# Side-chain swaps in a nanobody against a DUF982 protein

The target is a DUF982 domain-containing protein from Rhizobium.

Target sequence: MSALAWEAPVSVIVSSGKQKAVKGPAEAVGCLEREWPIADGVFLREAKKVCSAALEHECTASEARDAFEMASLEALLARR

Starting nanobody, numbered sequentially along the chain: EVQLVESGGGLVQPGGSLTLSCAASGFNISYSRMAWYRQAPGKKRELVAGIFSSGSTRYMDSVKGRFTISRDNAKNSVYLQMNSLRAEDTAVYYCARADGTYTQAGEFDHWGQGTLVTVSS

Folding the sequences together gives this model.
Amino acid sequence: MSALAWEAPVSVIVSSGKQKAVKGPAEAVGCLEREWPIADGVFLREAKKVCSAALEHECTASEARDAFEMASLEALLARR
Amino acid sequence: EVQLVESGGGLVQPGGSLTLSCAASGFNISYSRMAWYRQAPGKKRELVAGIFSSGSTRYMDSVKGRFTISRDNAKNSVYLQMNSLRAEDTAVYYCARADGTYTQAGEFDHWGQGTLVTVSS
Repeated sequence: MSALAWEAPVSVIVSSGKQKAVKGPAEAVGCLEREWPIADGVFLREAKKVCSAALEHECTASEARDAFEMASLEALLARR
Repeated sequence: EVQLVESGGGLVQPGGSLTLSCAASGFNISYSRMAWYRQAPGKKRELVAGIFSSGSTRYMDSVKGRFTISRDNAKNSVYLQMNSLRAEDTAVYYCARADGTYTQAGEFDHWGQGTLVTVSS
């Protein structure tokens, strides 16, 4: 795994209800686009943008991880 | 028992400042992902800011540069410093816990009753 892999995975609950350990921006984009538990959100849209930018080396893997974590918090909040 | 108690809300004029506090008990905030979210009447809940166990922070775009989330591990408390307040910041603000790493549930699980911030002239 190149410099894009995160040092620690981010654990999320995807739309199927399963827990998934997301290891980097590529997996994050897949989750955000295809198995995200909410259909829309400010942080969801931001995470899609930032994680995709990280794959193009336009921002750091750490910035993508932070953006993805905020999207996961947004999804957790909305499920209440 | 896990408890989160928000305080520090109030009436403030545009351009003013407030510091919100969230006193946590029943767990150690240094190991948790903590967040502030808000809800205005008739609007969806919005995630405002988060602080992770690493100390890393992230903000929604409309509050960047104006709001700062922080924590004091010795007091087991999380804060939201709000500066340059605007009418659109009027809302009930809630502190919440979500485990920021591997959790058995991976779920957002506790919040307080909230503290009202009103920005009006």

All structures and binding outcomes here are computational estimates, and none has been measured.

## Trial 1: p.Phe108Ala

Does p.Phe108Ala leave the nanobody binding better or worse than the reference, the best design so far? Worse, by prediction. The swap removes an aromatic ring from CDR3. Neither design has a reliably modelled pose, so contacts cannot explain the loss. The starting design remains the reference.

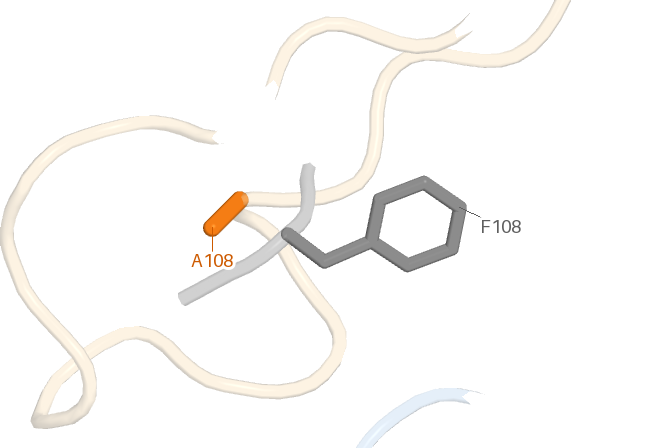
The p.Phe108Ala site, old binder overlaid on the new pose, with the old side chain gray, the new one orange and no target residue (blue in close-ups) near enough to draw. Each close-up shows one of several predicted models, with close polar atoms joined by dashes; the text counts only contacts that most of the models share.

## Trial 2: p.Arg33Tyr and p.Arg58Ile

Do p.Arg33Tyr and p.Arg58Ile together make a better or a worse binder? A worse one is predicted. CDR1 and CDR2 each lose a positive charge, but the pose is uncertain and neither swap can be blamed alone.

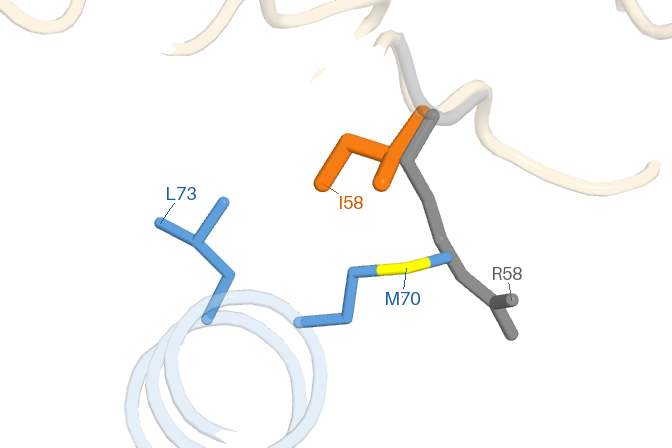
The p.Arg58Ile swap with target Met70 and Leu73, old binder overlaid on the new pose.

## Trial 3: p.Arg58Tyr

Does p.Arg58Tyr favour binding or disfavour it? The prediction is that it disfavours it. Tyrosine can still form hydrogen bonds from this CDR2 position but lacks arginine's charge and flexibility. Without a dependable pose, the cause stays open.

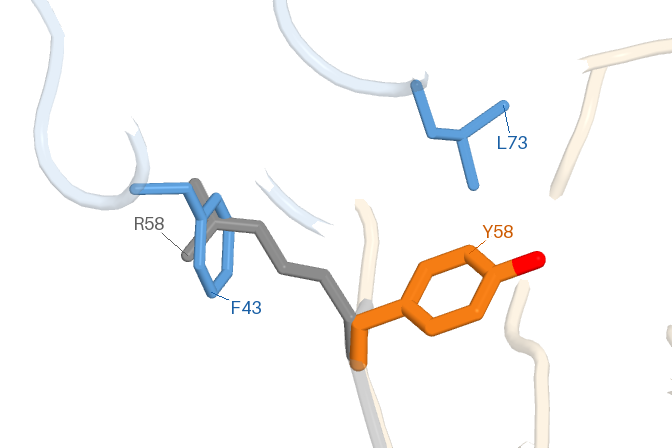
An overlay of p.Arg58Tyr in the new pose, with target Phe43 and Leu73.

## Trial 4: p.Phe52Tyr and p.Ala98Asp

What happens to binding when the nanobody carries p.Phe52Tyr and p.Ala98Asp? It is expected to deteriorate. One swap adds a hydroxyl to a CDR2 ring, and the other puts a negative charge in CDR3. Their effects cannot be separated, and no trustworthy pose emerges.

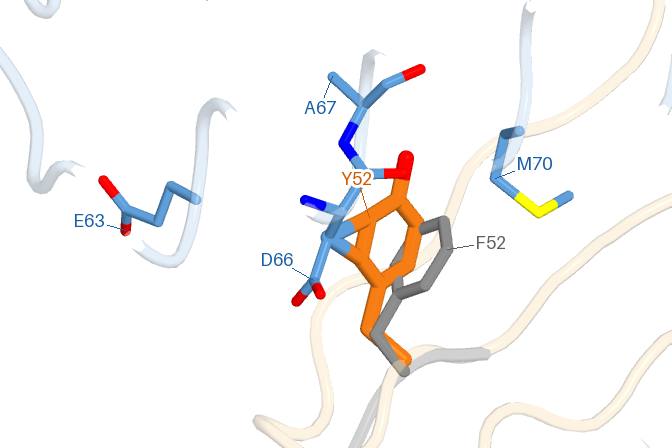
An overlay of p.Phe52Tyr in the new pose, with target Glu63, Asp66, Ala67 and Met70.

## Trial 5: p.His110Asp

What verdict would you give p.His110Asp? Neutral, as predicted binding is flat. The old CDR3 histidine cannot be placed reliably against the target, and the aspartate makes no consistent contact, which may be why its charge is tolerated. The reference keeps histidine.

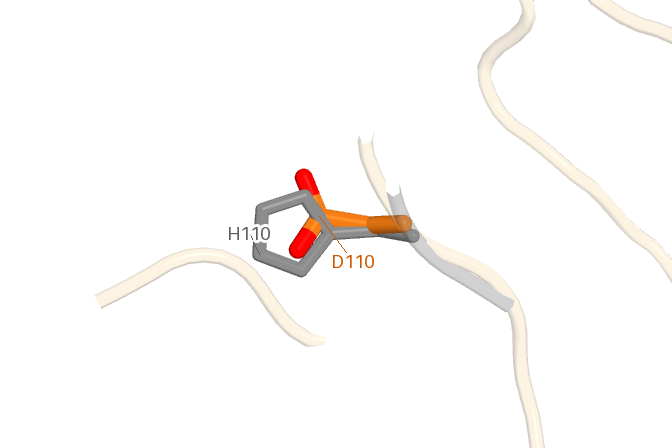
An overlay of p.His110Asp in the new pose, with no target residue within drawing range.

## Trial 6: p.Arg58Phe

Would ordering p.Arg58Phe give you a better binder? No, a worse one is predicted. Like tyrosine, phenylalanine replaces a flexible, charged CDR2 side chain with a neutral ring. The pose is too uncertain to show what is lost.

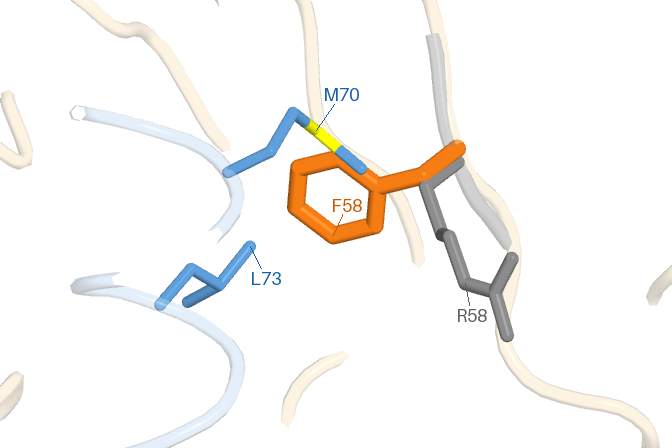
An overlay of p.Arg58Phe in the new pose, with target Met70 and Leu73.

## Trial 7: p.Arg58Val

Does p.Arg58Val leave binding better or worse than the reference? Worse, as computed, again without a settled pose. Small and large neutral side chains both fall short at binder position 58, suggesting that arginine's charge or reach matters.

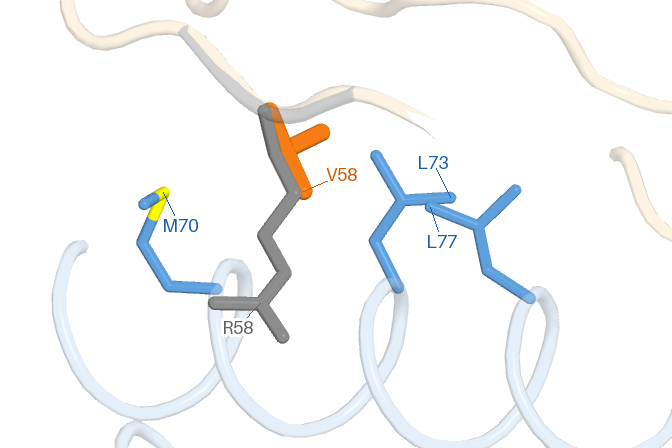
An overlay of p.Arg58Val in the new pose, with target Met70, Leu73 and Leu77.

## Trial 8: p.Phe52Leu

Does p.Phe52Leu turn the nanobody into a better or a worse binder? A far better one, by prediction, and it becomes the reference.

With phenylalanine at this CDR2 position, the complex has no reliable arrangement. Leucine now rests against Asp66, Glu69 and Met70 on a target helix. It is still hydrophobic, which suits methionine and the carbon stems of the two acidic side chains. Being smaller, it plausibly fits where a rigid aromatic ring cannot.

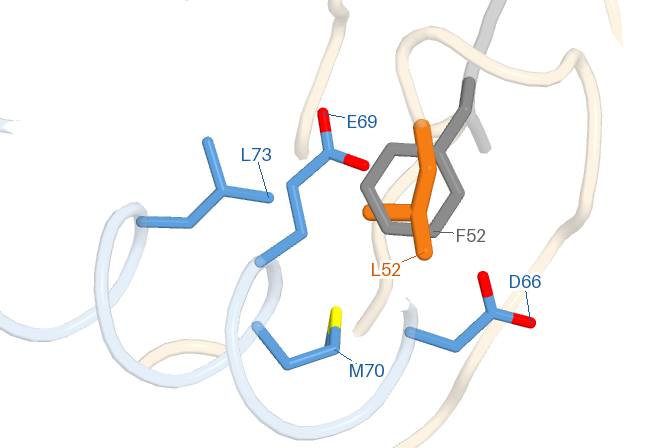
The p.Phe52Leu swap with target Asp66, Glu69, Met70 and Leu73.

## Trial 9: p.Tyr102Arg

Does p.Tyr102Arg favour binding or disfavour it? Neither, the prediction suggests, and the reference stands. The CDR3 tyrosine lies against Ile13 and Gln19 on the target's strands, whereas arginine finds no lasting partner. Binder Arg33 also loses its packing against target Leu73. These contacts appear dispensable here.

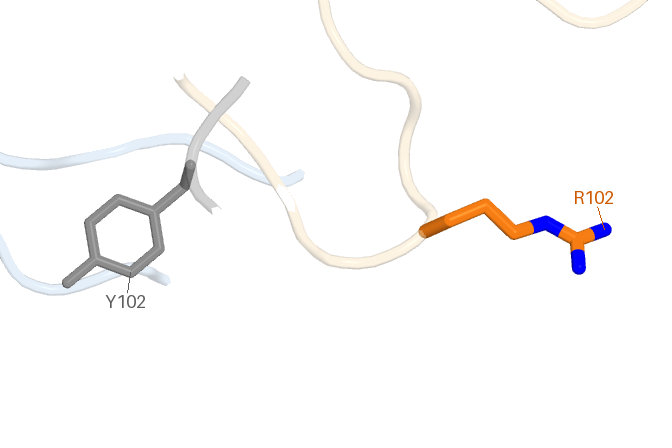
An overlay of p.Tyr102Arg in the new pose, with no target residue near enough to draw.

## Trial 10: p.Gly50Asp

What happens to binding when the nanobody carries p.Gly50Asp? It is predicted to deteriorate sharply. Gly50 in CDR2 only grazes target Met70 and Leu73. Aspartate holds no stable contact, and the binder adopts a different pose. A likely reason is that a larger, charged residue is hard to accommodate beside these hydrophobic side chains.

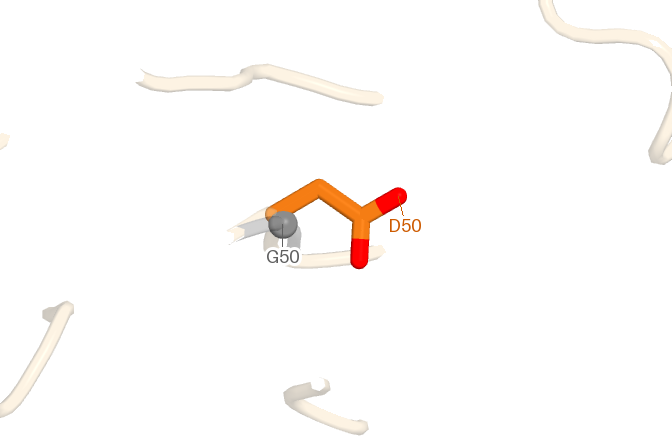
An overlay of p.Gly50Asp in the new pose, with no target residue within drawing range.

## Trial 11: p.Arg58Ile

What verdict would you give p.Arg58Ile on its own? Strongly unfavourable, with a large fall in predicted binding. In the reference, binder Arg58 lies against target Asp66 and Met70 and forms a salt bridge with that aspartate. Isoleucine cannot pair with a charge and meets target Phe43 instead.

The pose shifts. Binder Arg33 loses its packing with target Leu73 and approaches the like charge of target Arg65. Binder Tyr37 loses its hydrogen bond to the target's Leu73 backbone, and binder Leu52 leaves target Glu69. A new salt bridge from binder Asp61 to target Arg45 evidently does not compensate. The original bridge probably helps set the pose, which fits every loss at position 58.

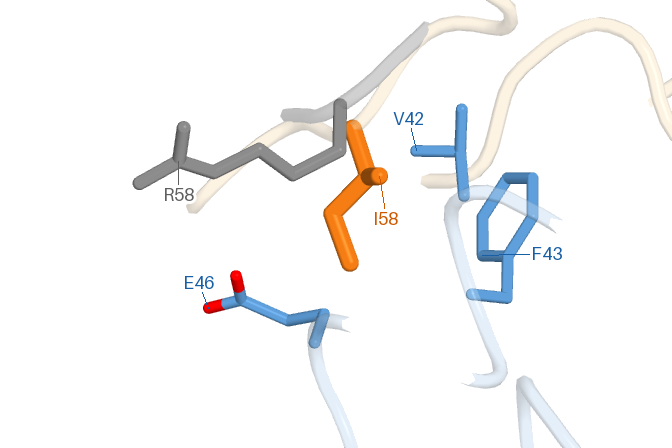
An overlay of p.Arg58Ile in the new pose, with target Val42, Phe43 and Glu46.

## Trial 12: p.Gly50Trp and p.Thr101Met

Would ordering p.Gly50Trp with p.Thr101Met give you a better binder? No, a far worse one is expected. In the reference, binder Gly50 brushes target Met70 and Leu73, while Thr101 in CDR3 has no regular partner. After the swaps, no dependable pose remains. Crowding by tryptophan is plausible, though this pair does not isolate it.

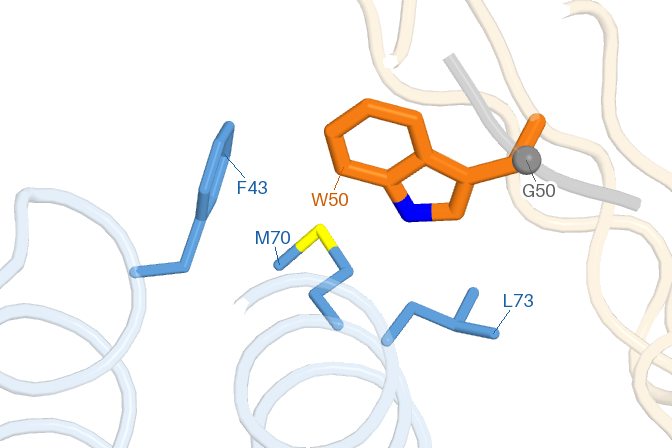
The p.Gly50Trp swap with target Phe43, Met70 and Leu73.

## Trial 13: p.Tyr102Ala

Does p.Tyr102Ala leave binding better or worse than the reference? Neither, since computed binding is about equal, and the swap is not kept. Alanine still touches target Gln19 but gives up target Ile13, and binder Arg33 again loses its packing with target Leu73. The ring seems to add little in this design.

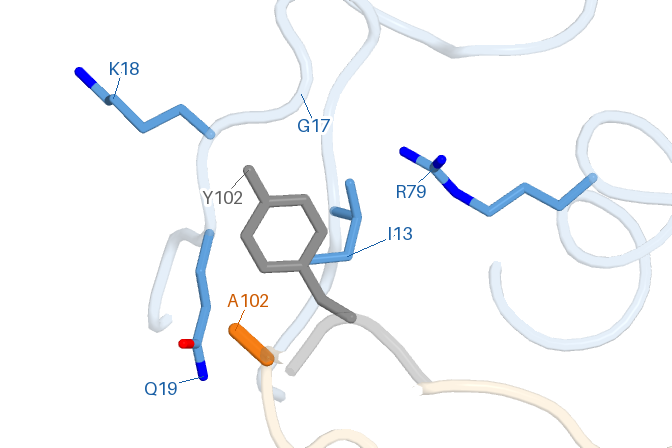
The p.Tyr102Ala swap with target Ile13, Gly17, Lys18, Gln19 and Arg79.

## Trial 14: p.Ser53Thr and p.Thr101Gly

Do p.Ser53Thr and p.Thr101Gly make a better or a worse binder? A better one is predicted, and both enter the reference.

In CDR2, threonine keeps serine's hydrogen bonds to target Arg65 and Glu69, including a backbone bond to the glutamate, and adds packing against that residue. In CDR3, where Thr101 has no consistent contact, the Gly101 backbone forms hydrogen bonds with target Ser11 and Gln19. Glycine's flexibility may let the loop approach the strands, but this trial alone cannot divide the credit.

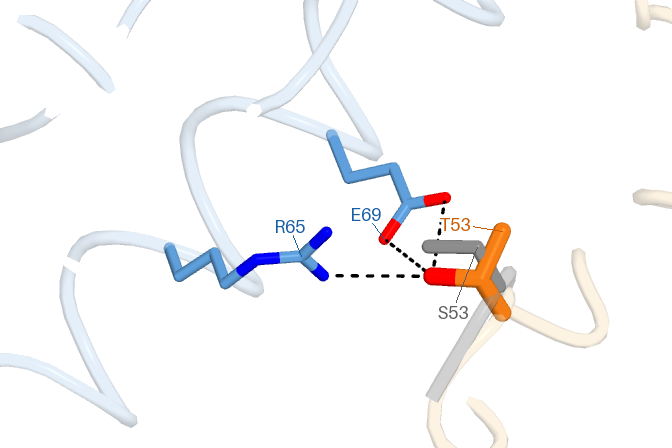
The p.Ser53Thr swap with target Arg65 and Glu69.

## Trial 15: p.Tyr102Ser

Does p.Tyr102Ser favour binding or disfavour it? It disfavours it, as modelled. Binder Tyr102 now rests against target Ser11, whereas serine only skims target Gln19. Elsewhere, binder Arg33 gains a hydrogen bond to the target's Ser11 backbone, and binder Ala35 gains packing with target Leu73.

Arginine and alanine are tolerated in the earlier reference, so ring loss alone is an incomplete explanation. Tyrosine may matter more with glycine beside it, but the contacts do not settle this.

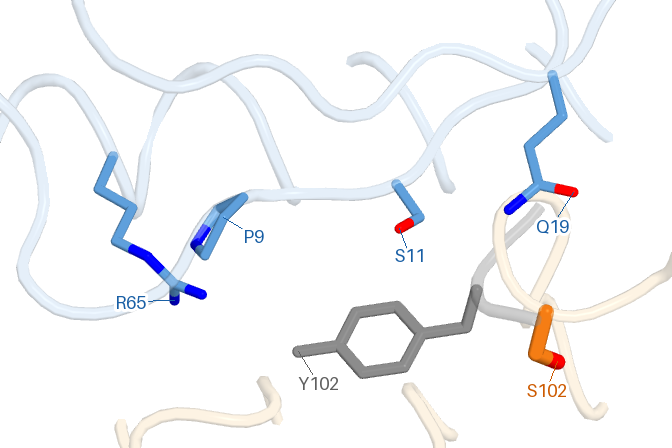
The p.Tyr102Ser swap with target Pro9, Ser11, Gln19 and Arg65.

## Trial 16: p.Gly50Val

What happens to binding when the nanobody carries p.Gly50Val? Predicted binding deteriorates greatly. Glycine's light touch on target Met70 and Leu73 gives way to an uncertain pose. Valine is hydrophobic like those neighbours, so the likelier problem is lack of room. That would also fit the aspartate and tryptophan variants.

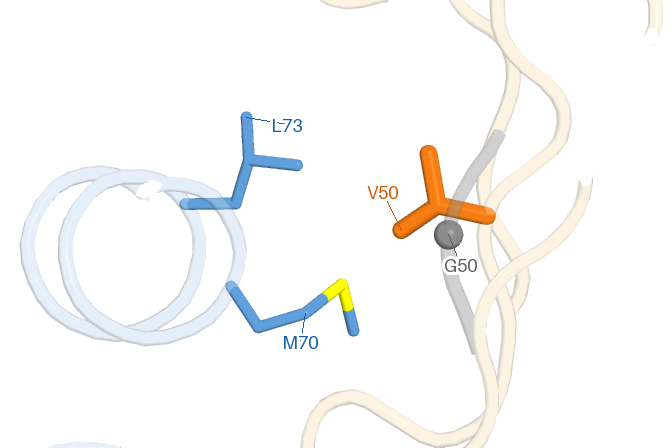
The p.Gly50Val swap with target Met70 and Leu73.

## Trial 17: p.Ala98Gly

What verdict would you give p.Ala98Gly? Favourable, as predicted binding goes up, and this becomes the reference. Both residues at this CDR3 position make only faint contact with target Leu73 and Leu76.

The differences lie elsewhere. Binder Arg33 gains a hydrogen bond to the target's Ser11 backbone and loses its salt bridge to target Glu69. Binder Ala35 gains packing with target Leu73 as binder Leu47 loses it. Binder Arg58 stops packing against target Asp66 but keeps the salt bridge. Removing a methyl group may let the surfaces settle differently. However, the same gains accompany p.Tyr102Ser, so they cannot explain the improvement by themselves.

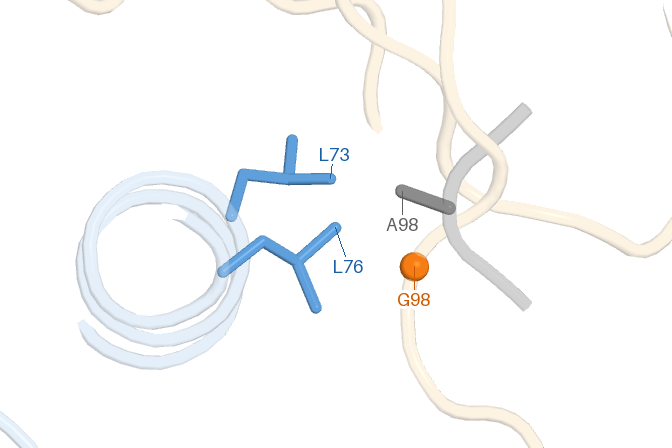
The p.Ala98Gly swap with target Leu73 and Leu76.

## Trial 18: p.Thr53Ser

Would ordering p.Thr53Ser give you a better binder? No, an equivalent one is predicted, and the reference keeps threonine. Serine preserves the hydrogen bonds to target Arg65 and Glu69 and loses only the packing against the glutamate. The methyl group thus seems to matter little, which points indirectly to p.Thr101Gly as the main contributor in trial 14.

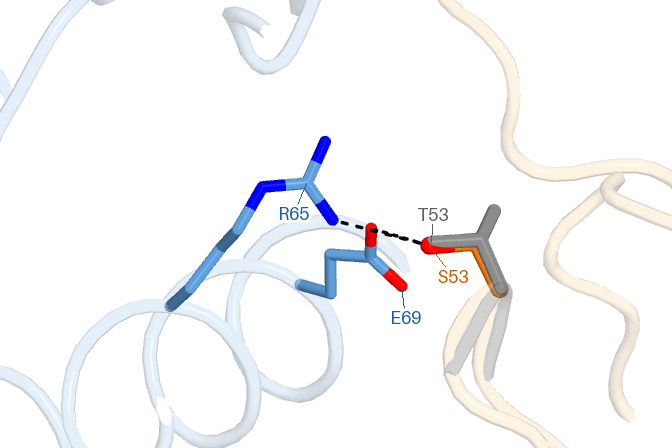
The p.Thr53Ser swap with target Arg65 and Glu69.

## The final design and what the target wants

The best design overall comes from trial 17 and carries p.Phe52Leu, p.Ser53Thr, p.Ala98Gly and p.Thr101Gly. It is predicted to bind far better than the start, with a confidently modelled interface.

Final sequence: EVQLVESGGGLVQPGGSLTLSCAASGFNISYSRMAWYRQAPGKKRELVAGILTSGSTRYMDSVKGRFTISRDNAKNSVYLQMNSLRAEDTAVYYCARGDGGYTQAGEFDHWGQGTLVTVSS

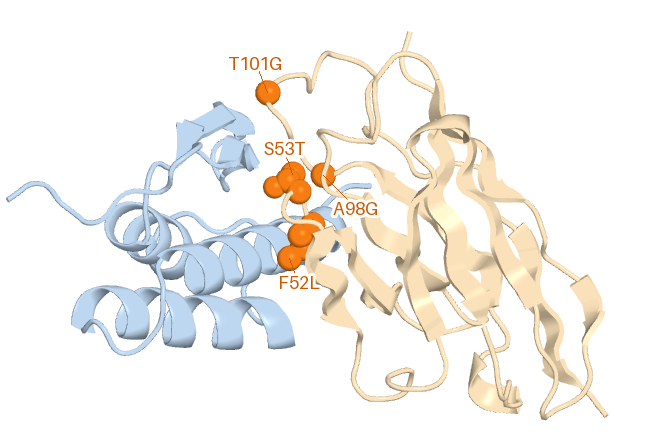
The whole final complex, with the target pale blue, the binder pale orange and side chains that differ from the start as orange spheres.

The predictions favour a CDR2 that matches both the shape and the charge of the target's helical surface around Asp66, Glu69 and Met70. On the binder, that means leucine at 52 for packing, threonine or serine at 53 for hydrogen bonds, and arginine at 58 for the salt bridge. Binder Ser54 and Ser56 add hydrogen bonds to target Asp66.

Alongside, binder Ala35, Tyr37, Arg45 and Trp111 cover the target's hydrophobic patch of Leu73, Leu76 and Leu77, while binder Leu47 meets target Phe43, Met70 and Glu74. These positions are untested by swaps. Binder Arg33 hydrogen-bonds to target Ser11 and Ser72, and binder Phe108, where the ring is preferred to alanine, lies against target Arg79.

In CDR3, the predictions favour glycine at 98 and probably at 101, although the latter's hydrogen bonds are not among the final model's main contacts. Binder position 102 tolerates arginine or alanine beside Thr101, but serine is unfavourable there beside Gly101. Above all, the predictions favour keeping glycine at binder position 50, avoiding an aromatic ring at 52, and avoiding hydrophobic or aromatic replacements for the arginine at 58.